How does a binder grip a helical surface where acids and bases lie right beside exposed rings and aliphatic side chains? It has to cover the greasy parts without stranding a charge away from water. That is the problem posed by our target, a Rap1a immunity protein domain-containing protein from Rhizobiaceae. Every structure and binding effect here is inferred by computation rather than observed.

Here is the target: MRAGIANEILRAACAATVALPLVSEAALAERADISNHAMLGKMDPDERYPFIAGIIEGIAYHRYKAGGKDSQAMNCVYDWFYDDAKAVDQIYESFAEFPDYPPASVIDALVSRKCGKQ

And here is our starting nanobody: QVQLVESGGGLVQPGGSLRLSCAASGFTFSSYEMNWYRQVPGQGLEWVTSITPRGVLFYADSVKGRFTVSRDNPKSTVSLQMNSLKPEDTGVYYCMALNRRRTTDYHWGQGTQVTVSS

Structure prediction before any mutation:
Amino acid sequence: MRAGIANEILRAACAATVALPLVSEAALAERADISNHAMLGKMDPDERYPFIAGIIEGIAYHRYKAGGKDSQAMNCVYDWFYDDAKAVDQIYESFAEFPDYPPASVIDALVSRKCGKQ
Amino acid sequence: QVQLVESGGGLVQPGGSLRLSCAASGFTFSSYEMNWYRQVPGQGLEWVTSITPRGVLFYADSVKGRFTVSRDNPKSTVSLQMNSLKPEDTGVYYCMALNRRRTTDYHWGQGTQVTVSS
């Protein structure tokens, strides 16, 4: 009988978290549909490749830093994404296969297959 | 020379159907993402749908379930089947070819008018 009041309090706390002016990308993604089909469907076609390339750059740089300035780990990602003509199609086909997963998780799985795990 | 030529536009009553076609020449059609846009009176240019070289589909929320995009790579054509048409679907429909890896490499058609009116 009191679920409505508790829900309003909980919703207010969640709304305050979402409404924070410095909400991180991760926090915003947790409260929005971060599935790849939803995110890519909100973009104009010419924005999708730069978005994907941004994820690739983040993954590559993370591998560099996490490996103690491991340039080979970073360059494997760059060599696959930028130089393999099939990489973009592989990414899109993986999005279609796993439409409810976030883009970064799908891309990171492909990078791990091509370049090994961190 | 690159050409994209749309056809199949016209006047149709609400609830009716139209099938648009876009014939491409002068570039390697099978390697480009194909897109439909529309210019709706009183609104800007609106993305409608995309189809990747290998058939991954994206739709704007306003047309999901009513519109179906398809491509025939051997014939260098992309088609848009529009069902359950509404007055708000009225506009000039353009096909657009996009090189996903080089998003400054794109080509537009001249457009075909679709009018949904009683």
């Amino acid at each position: 009988m009191r679920a409505g009041i508790a829900n309003e309090i909980l919703r207010a706390a969640c709304a305050a978290t979402v409404a924070l002016p410095l909400v991180s990308e991760a926090a915003l993604a947790e409260r929005a549909d971060i599935s790849n089909h939803a995110m890519l469907g909100k973009m104009d076609p010419d924005e999708r490749y730069p978005f994907i390339a941004g994820i690739i750059e983040g993954i590559a740089y993370h591998r560099y830093k996490a490996g103690g300035k491991d340039s080979q780990a970073m360059n494997c990602v760059y060599d696959w994404f930028y130089d393999d003509a099939k990489a973009v199609d592989q990414i899109y086909e993986s999005f279609a296969e796993f439409p409810d997963y976030p883009p970064a998780s799908v891309i990171d799985a492909l990078v791990s297959r091509k370049c090994g795990k961190q | 020379q690159v050409q994209l030529v749309e056809s199949g536009g016209g006047l149709v009553q609400p609830g009716g159907s139209l099938r648009l076609s876009c014939a491409a020449s002068g570039f390697t059609f099978s390697s480009y993402e194909m897109n439909w846009y529309r210019q709706v009176p009183g609104q800007g240019l609106e993305w409608v749908t995309s189809i990747t070289p290998r058939g991954v589909l994206f739709y704007a929320d306003s047309v999901k379930g009513r519109f179906t995009v398809s491509r025939d790579n051997p014939k260098s054509t992309v088609s848009l089947q529009m069902n359950s048409l509404k007055p708000e679907d009225t506009g000039v429909y353009y096909c657009m070819a996009l090189n996903r890896r080089r998003t400054t490499d794109y080509h537009w058609g001249q457009g075909t008018q679709v009018t949904v009116s009683s």

Numbering runs sequentially along each chain, without an antibody scheme. A script picks the swaps, and each trial builds on the best design so far, the baseline.

We begin with V56D+T103F, after which predicted affinity stands far below the baseline's. In the baseline, Val56 of CDR2 rests against the target's Tyr92 and Ala96, and Thr103 of CDR3 against its Asp46. The variant has no reliable bound structure. An acid on a nonpolar patch could be responsible, as could a bulky ring crowding Asp46.

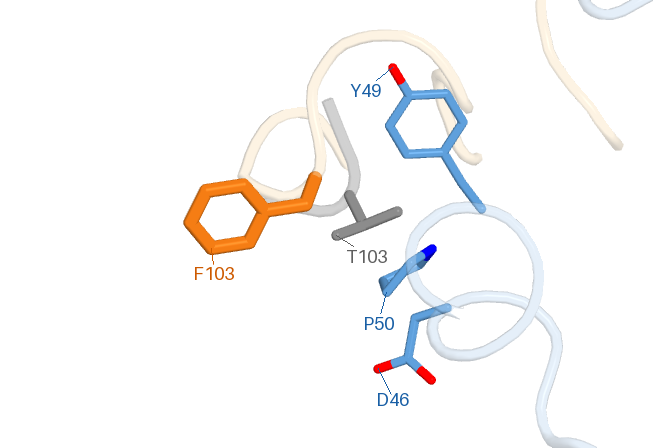
T103F is overlaid on the baseline pose, with the old side chain gray, the new one orange, and target Asp46, Tyr49 and Pro50 blue. In every panel, a dashed line is a polar contact in that particular model; only those that persist from model to model count as bonds in the text.

The L98H variant's computed affinity seems much lower than the baseline's. Leu98, in CDR3, lies against target Pro45 and Asp46, whereas histidine yields no dependable pose. A flat, polar imidazole may be a poor substitute for leucine over the proline's hydrocarbon ring.

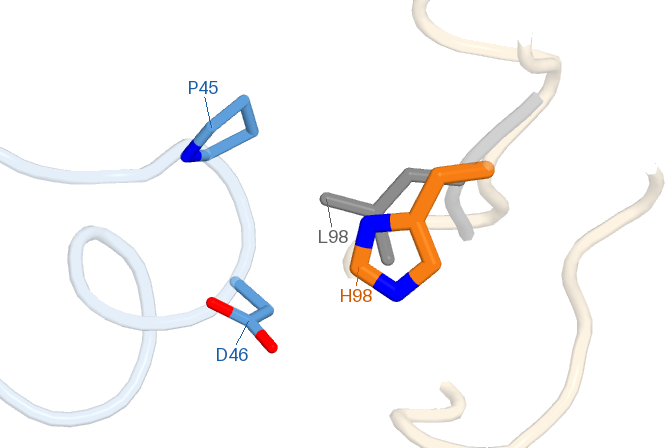
L98H is shown with target Pro45 and Asp46.

L98W, at the same position, strongly disfavors predicted binding. Again leucine's fit against target Pro45 and Asp46 gives way to an uncertain placement. Tryptophan offers plenty of nonpolar surface, so the two trials together suggest that size and shape matter here.

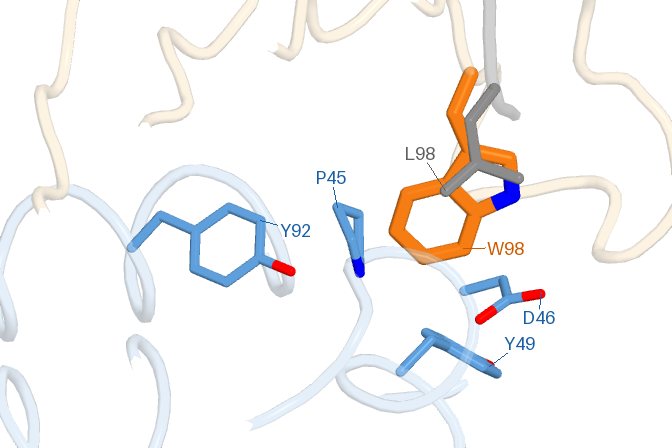
L98W is shown with target Pro45, Asp46, Tyr49 and Tyr92.

When L57T is modeled, the complex is stabilized. Leu57 in CDR2 has no consistent contact with the target, and the smaller, more polar threonine only grazes target His37, so the contacts do not explain the gain. We carry L57T forward.

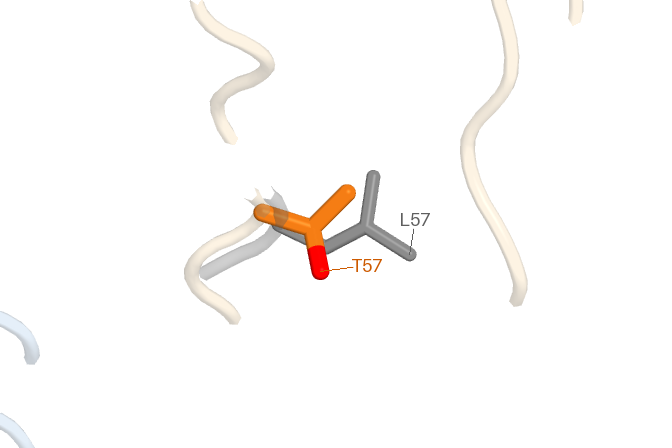
L57T is shown with no target residue near enough to draw.

Introducing E33V+F58R is expected to lower binding sharply. The baseline's Glu33, in CDR1, forms a salt bridge with target Arg48, while its Phe58, in CDR2, nestles against target His37, Leu40 and Tyr92. The variant cannot be placed with confidence. It removes an acid and adds a base near the target's arginine, and it gives up an aromatic ring, so either swap might be responsible.

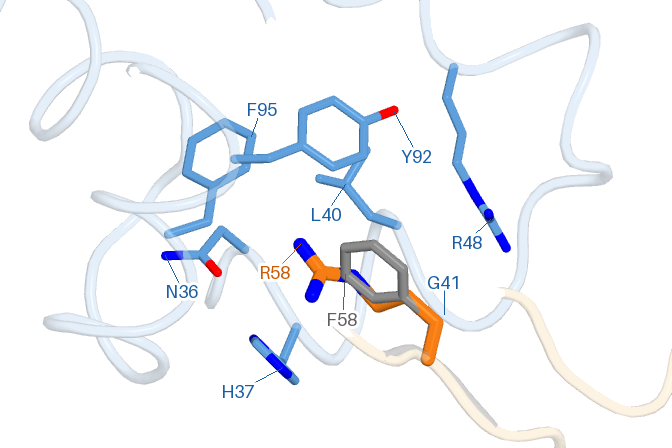
F58R is overlaid on the baseline pose near target His37, Leu40, Arg48 and Tyr92.

After F58V alone, predicted affinity stands far below the baseline's. With the binder's ring gone from target His37, Leu40 and Tyr92, no convincing pose remains. Valine is nonpolar too, but probably too short to span this patch.

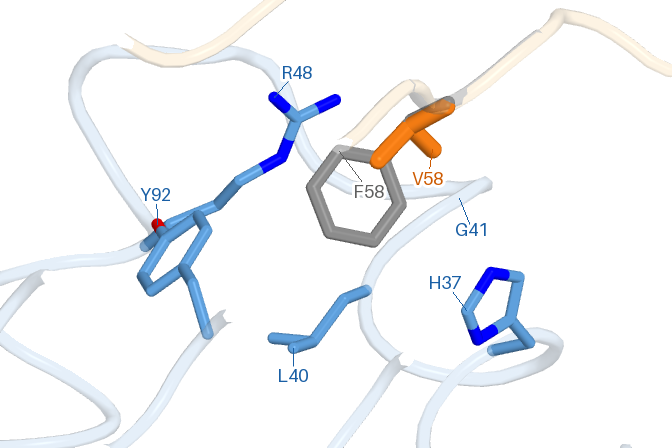
F58V is overlaid on the baseline pose near target His37, Leu40, Gly41, Arg48 and Tyr92.

The E33K+R54S variant appears to have much lower modeled affinity than the baseline. Before the swaps, binder Glu33 pairs with target Arg48, and Arg54 of CDR2 forms salt bridges with target Asp89 and Glu93. Afterward, the binding geometry is unresolved. Lysine would face a like charge and serine cannot form ion pairs, but we cannot separate those costs.

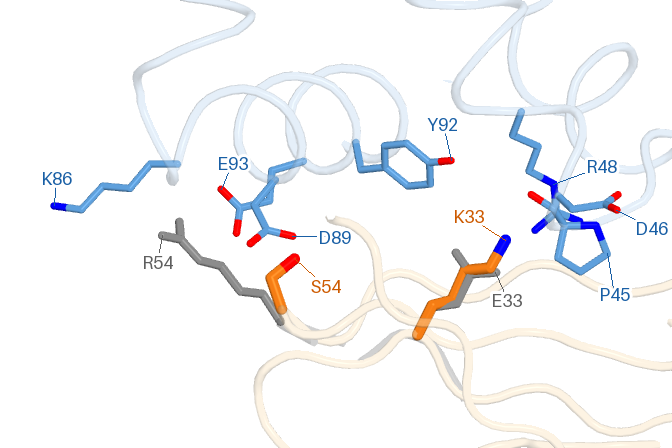
E33K+R54S is overlaid on the baseline pose near target Arg48, Asp89 and Glu93.

F58V+R100S heavily disfavors binding in the prediction. Along with the ring at binder position 58, we lose Arg100 of CDR3, which leans on target Val88 and pairs with target Asp89. No trustworthy pose emerges. Since F58V is so damaging alone, we learn little about the serine.

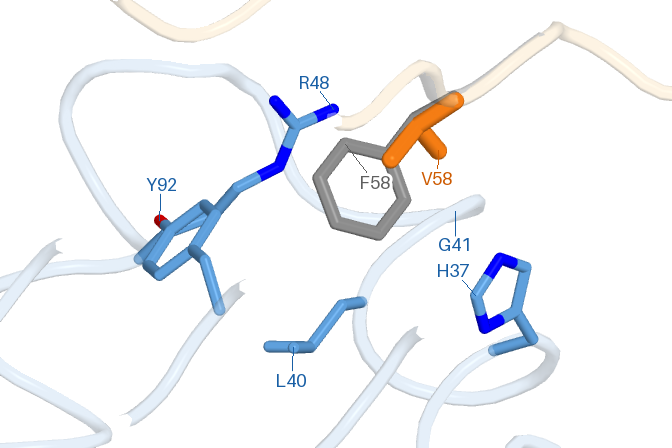
F58V is laid onto the baseline pose beside target His37, Leu40, Arg48 and Tyr92.

Modeled with S50E, the complex is greatly destabilized. Ser50 of CDR2 hydrogen-bonds to target Arg48. You might expect glutamate to turn that into a salt bridge, yet the variant finds no clear way to sit. Perhaps there is room for a small hydroxyl but not for a longer, charged side chain.

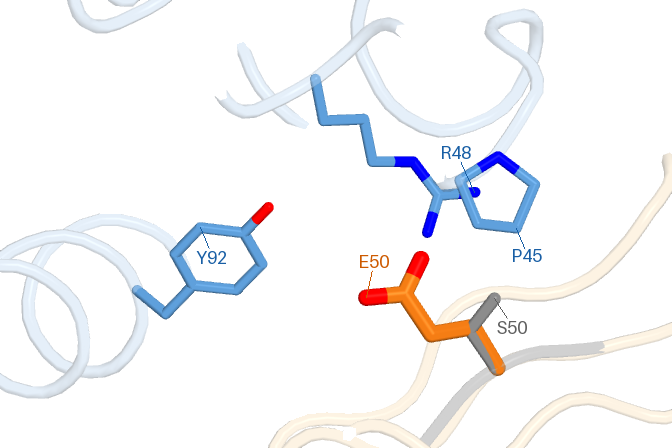
S50E is overlaid on the baseline pose near target Pro45, Arg48 and Tyr92.

Introducing R100D is predicted to lower binding. The binder's arginine touches target Val88 and forms a salt bridge with target Asp89, while aspartate puts a negative charge beside that same acid. Repulsion is the likely explanation. Binder Val56 also loses contact with target Glu93.

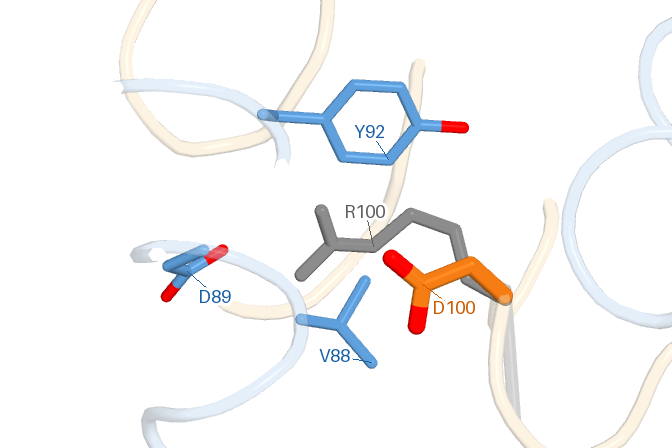
R100D is shown with target Val88, Asp89 and Tyr92.

With R100Q, computed affinity stands above the baseline's. Glutamine gives up the salt bridge to target Asp89, stays against target Val88 and gains contact with target Tyr92. Apparently this position can do without a positive charge, and a neutral side chain that fits well escapes the repulsion aspartate meets. R100Q joins the baseline.

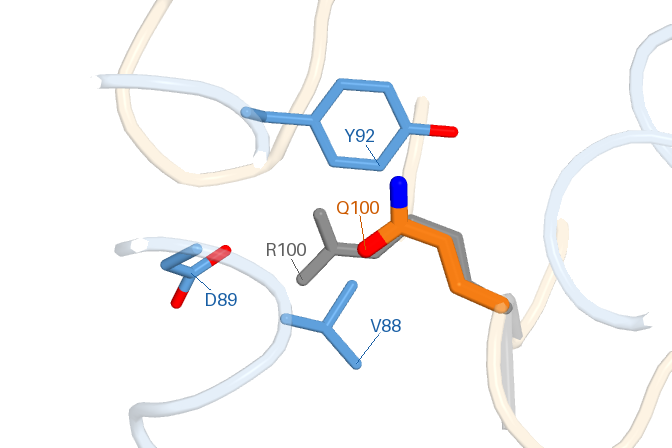
R100Q is shown with target Val88, Asp89 and Tyr92.

For S50K+F58L, predicted affinity looks far lower than the baseline's. Binder Ser50 donates or accepts through a small hydroxyl, here bonding to target Arg48, and binder Phe58 covers that arginine along with target His37, Leu40 and Tyr92. The variant has no credible pose. Lysine would bring bulk and like charge to the arginine, while leucine lacks the ring's broad face, and either could matter.

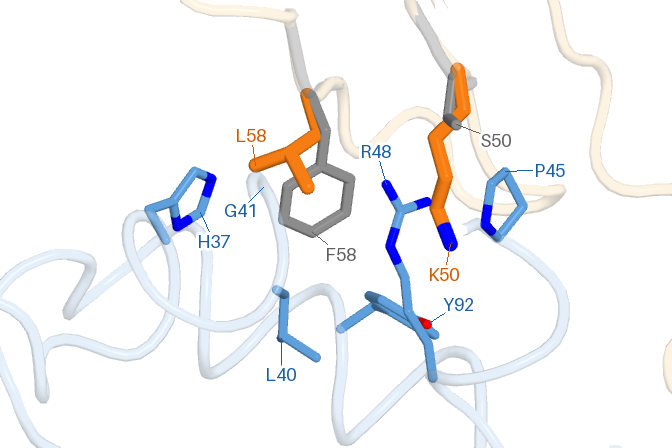
S50K+F58L is overlaid on the baseline pose near target His37, Leu40, Pro45, Arg48 and Tyr92.

E33D+R101L disfavors modeled binding. The binder's shorter Asp33 loses the salt bridge to target Arg48 and finds no lasting partner. In CDR3, Leu101 keeps arginine's contacts with target Tyr49 and Val88, but cannot make its hydrogen bonds to the backbone of target Phe81 and Asp84. Both swaps shed polar interactions, so this trial alone cannot assign the blame.

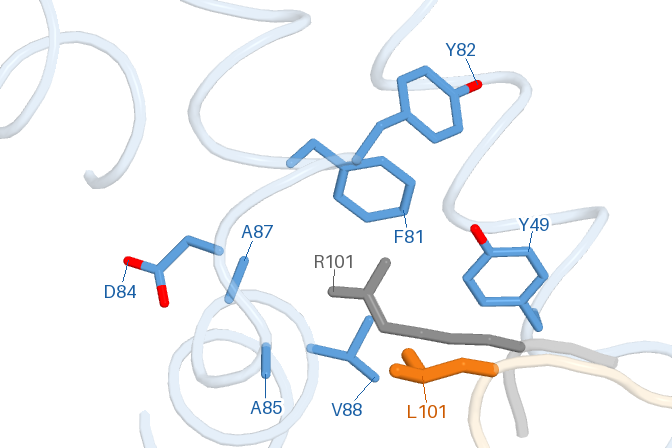
R101L is shown with target Tyr49, Phe81, Asp84 and Val88.

When R54P+F58Y is modeled, the complex becomes more stable. Binder Pro54 still lies against target Asp89 and Glu93, though without arginine's salt bridges. Binder Tyr58 retains the ring's contacts with target His37, Leu40, Arg48 and Tyr92, and also reaches target Gly41. Proline may stiffen the loop, or tyrosine may fill its patch better. Neither is tested alone, and both go forward.

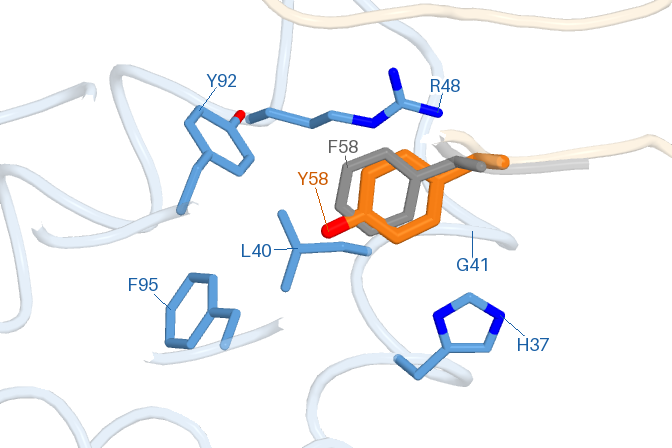
F58Y is shown with target His37, Leu40, Gly41, Arg48, Tyr92 and Phe95.

Introducing E33D+Y106K is expected to raise binding. Binder Asp33 again lets go of target Arg48, and merely brushes target Tyr92. In CDR3, where Tyr106 has no persistent target contact, lysine settles against target Asp46 and forms a salt bridge. That pairing is a plausible source of the gain, although Y106K is not isolated. The result also suggests that R101L contributes to the loss with E33D+R101L. Both E33D and Y106K enter the baseline.

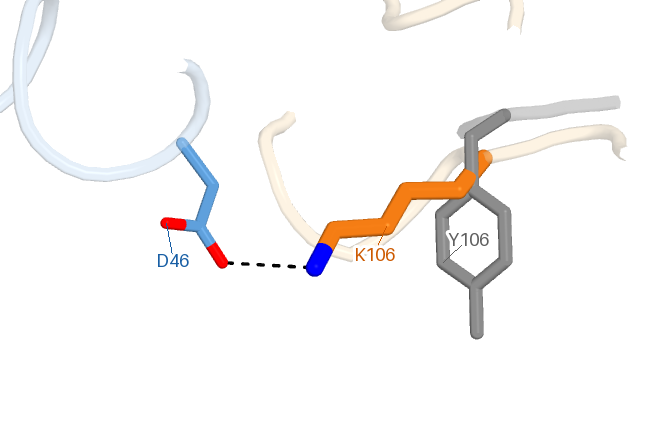
Y106K is shown with target Asp46.

After T57R, predicted affinity stands about level with the baseline's. The binder's arginine, like its threonine, only skims target His37, which fits a position at the rim of the interface. We keep Thr57.

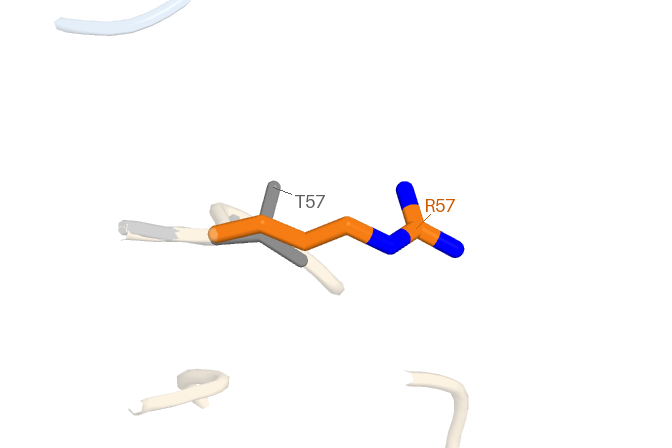
T57R is shown with no target residue near enough to draw.

The P54S variant's computed affinity seems much the same as the baseline's. Proline rests on target Asp89 and Glu93. Serine stays against the glutamate and hydrogen-bonds to the aspartate through both backbone and side chain, while binder Pro53 also comes to touch that aspartate. The new bonds may simply replace bonds to water. Pro54 stays in the baseline.

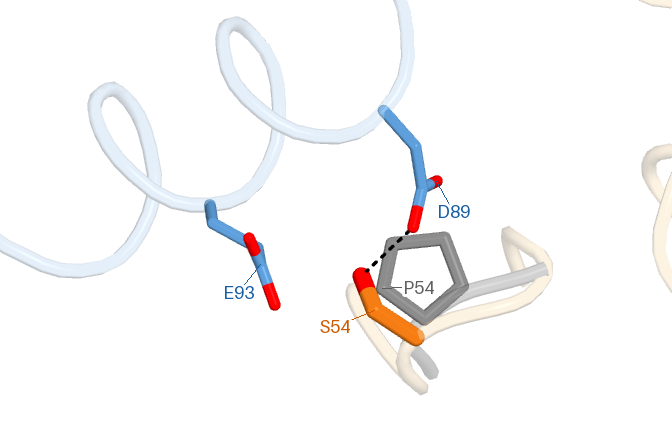
P54S is shown with target Asp89 and Glu93.

D33Y+L98I strongly disfavors predicted binding. Binder position 33 trades a glancing contact with target Tyr92 for equally faint ones with target Pro45 and Arg48. Binder Ile98 meets target Pro45 and Asp46 as leucine does, and binder Arg101 even gains a hydrogen bond to the backbone of target Tyr82. These contacts do not account for so large a loss. The missing acid, tyrosine's bulk or isoleucine's branching might.

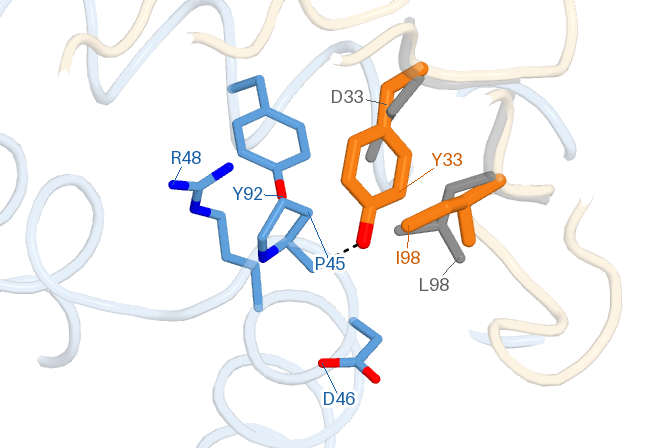
D33Y+L98I is shown with target Pro45, Asp46, Arg48 and Tyr92.

With N35E+T52D, the modeled complex is severely destabilized. Asn35 of CDR1 sits against target Pro45, and Thr52 of CDR2 against target Tyr92, but with acids at both positions the pose becomes uncertain. Pressing a charge against either ring would probably cost it water with little in return.

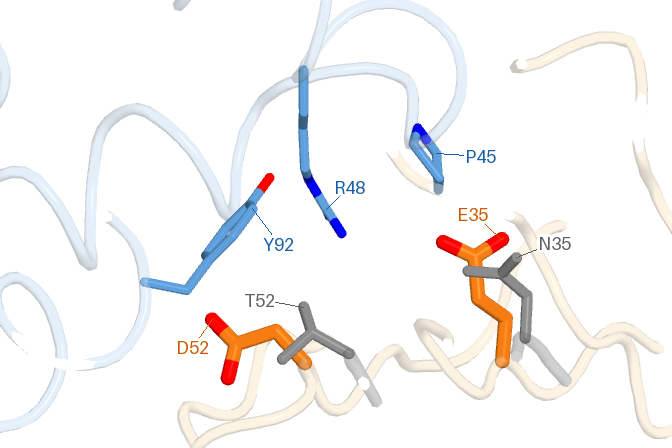
N35E+T52D is overlaid on the baseline pose near target Pro45, Arg48 and Tyr92.

The best design overall therefore carries E33D+R54P+L57T+F58Y+R100Q+Y106K. It is predicted to bind far better than the starting nanobody, and its interface is modeled with confidence.

Here is its sequence: QVQLVESGGGLVQPGGSLRLSCAASGFTFSSYDMNWYRQVPGQGLEWVTSITPPGVTYYADSVKGRFTVSRDNPKSTVSLQMNSLKPEDTGVYYCMALNQRRTTDKHWGQGTQVTVSS

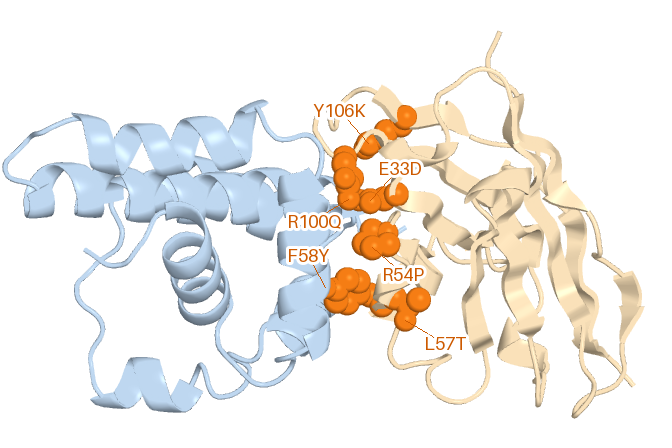
The whole final complex shows the target in pale blue and the binder in pale orange, with side chains that differ from the start as orange spheres.

So what does this target want from a binder? The predictions favor an aromatic ring at binder position 58, tyrosine in the best design, spread across target His37, Leu40, Gly41, Arg48 and Tyr92. They favor leucine at binder position 98 over target Pro45, which is also enclosed by the binder's Asn35 and its framework residues Tyr37 and Trp47. The binder's compact, uncharged Thr52 and Val56 cover target Tyr92.

Around that packing, the favored design places Ser50 to hydrogen-bond with target Arg48, Arg101 to reach the backbone of target Phe81 and Asp84, and Thr103 and Lys106 against target Asp46, with the lysine supplying the opposite charge. Glutamine is preferred at binder position 100, though it is not among the final design's main contacts. Binder position 54 accepts proline or serine, and position 57 threonine or arginine. Every baseline keeps an acid at position 33, even without its salt bridge, but that position is never changed alone.

The predictions argue against shrinking binder position 58 to valine, putting histidine or tryptophan at 98, or placing glutamate at 50 or aspartate at 100. Paired swaps cast less certain doubt on acids at 35, 52 and 56. Fit appears to matter more here than collecting ion pairs, since the best design has given up all the salt bridges it starts with.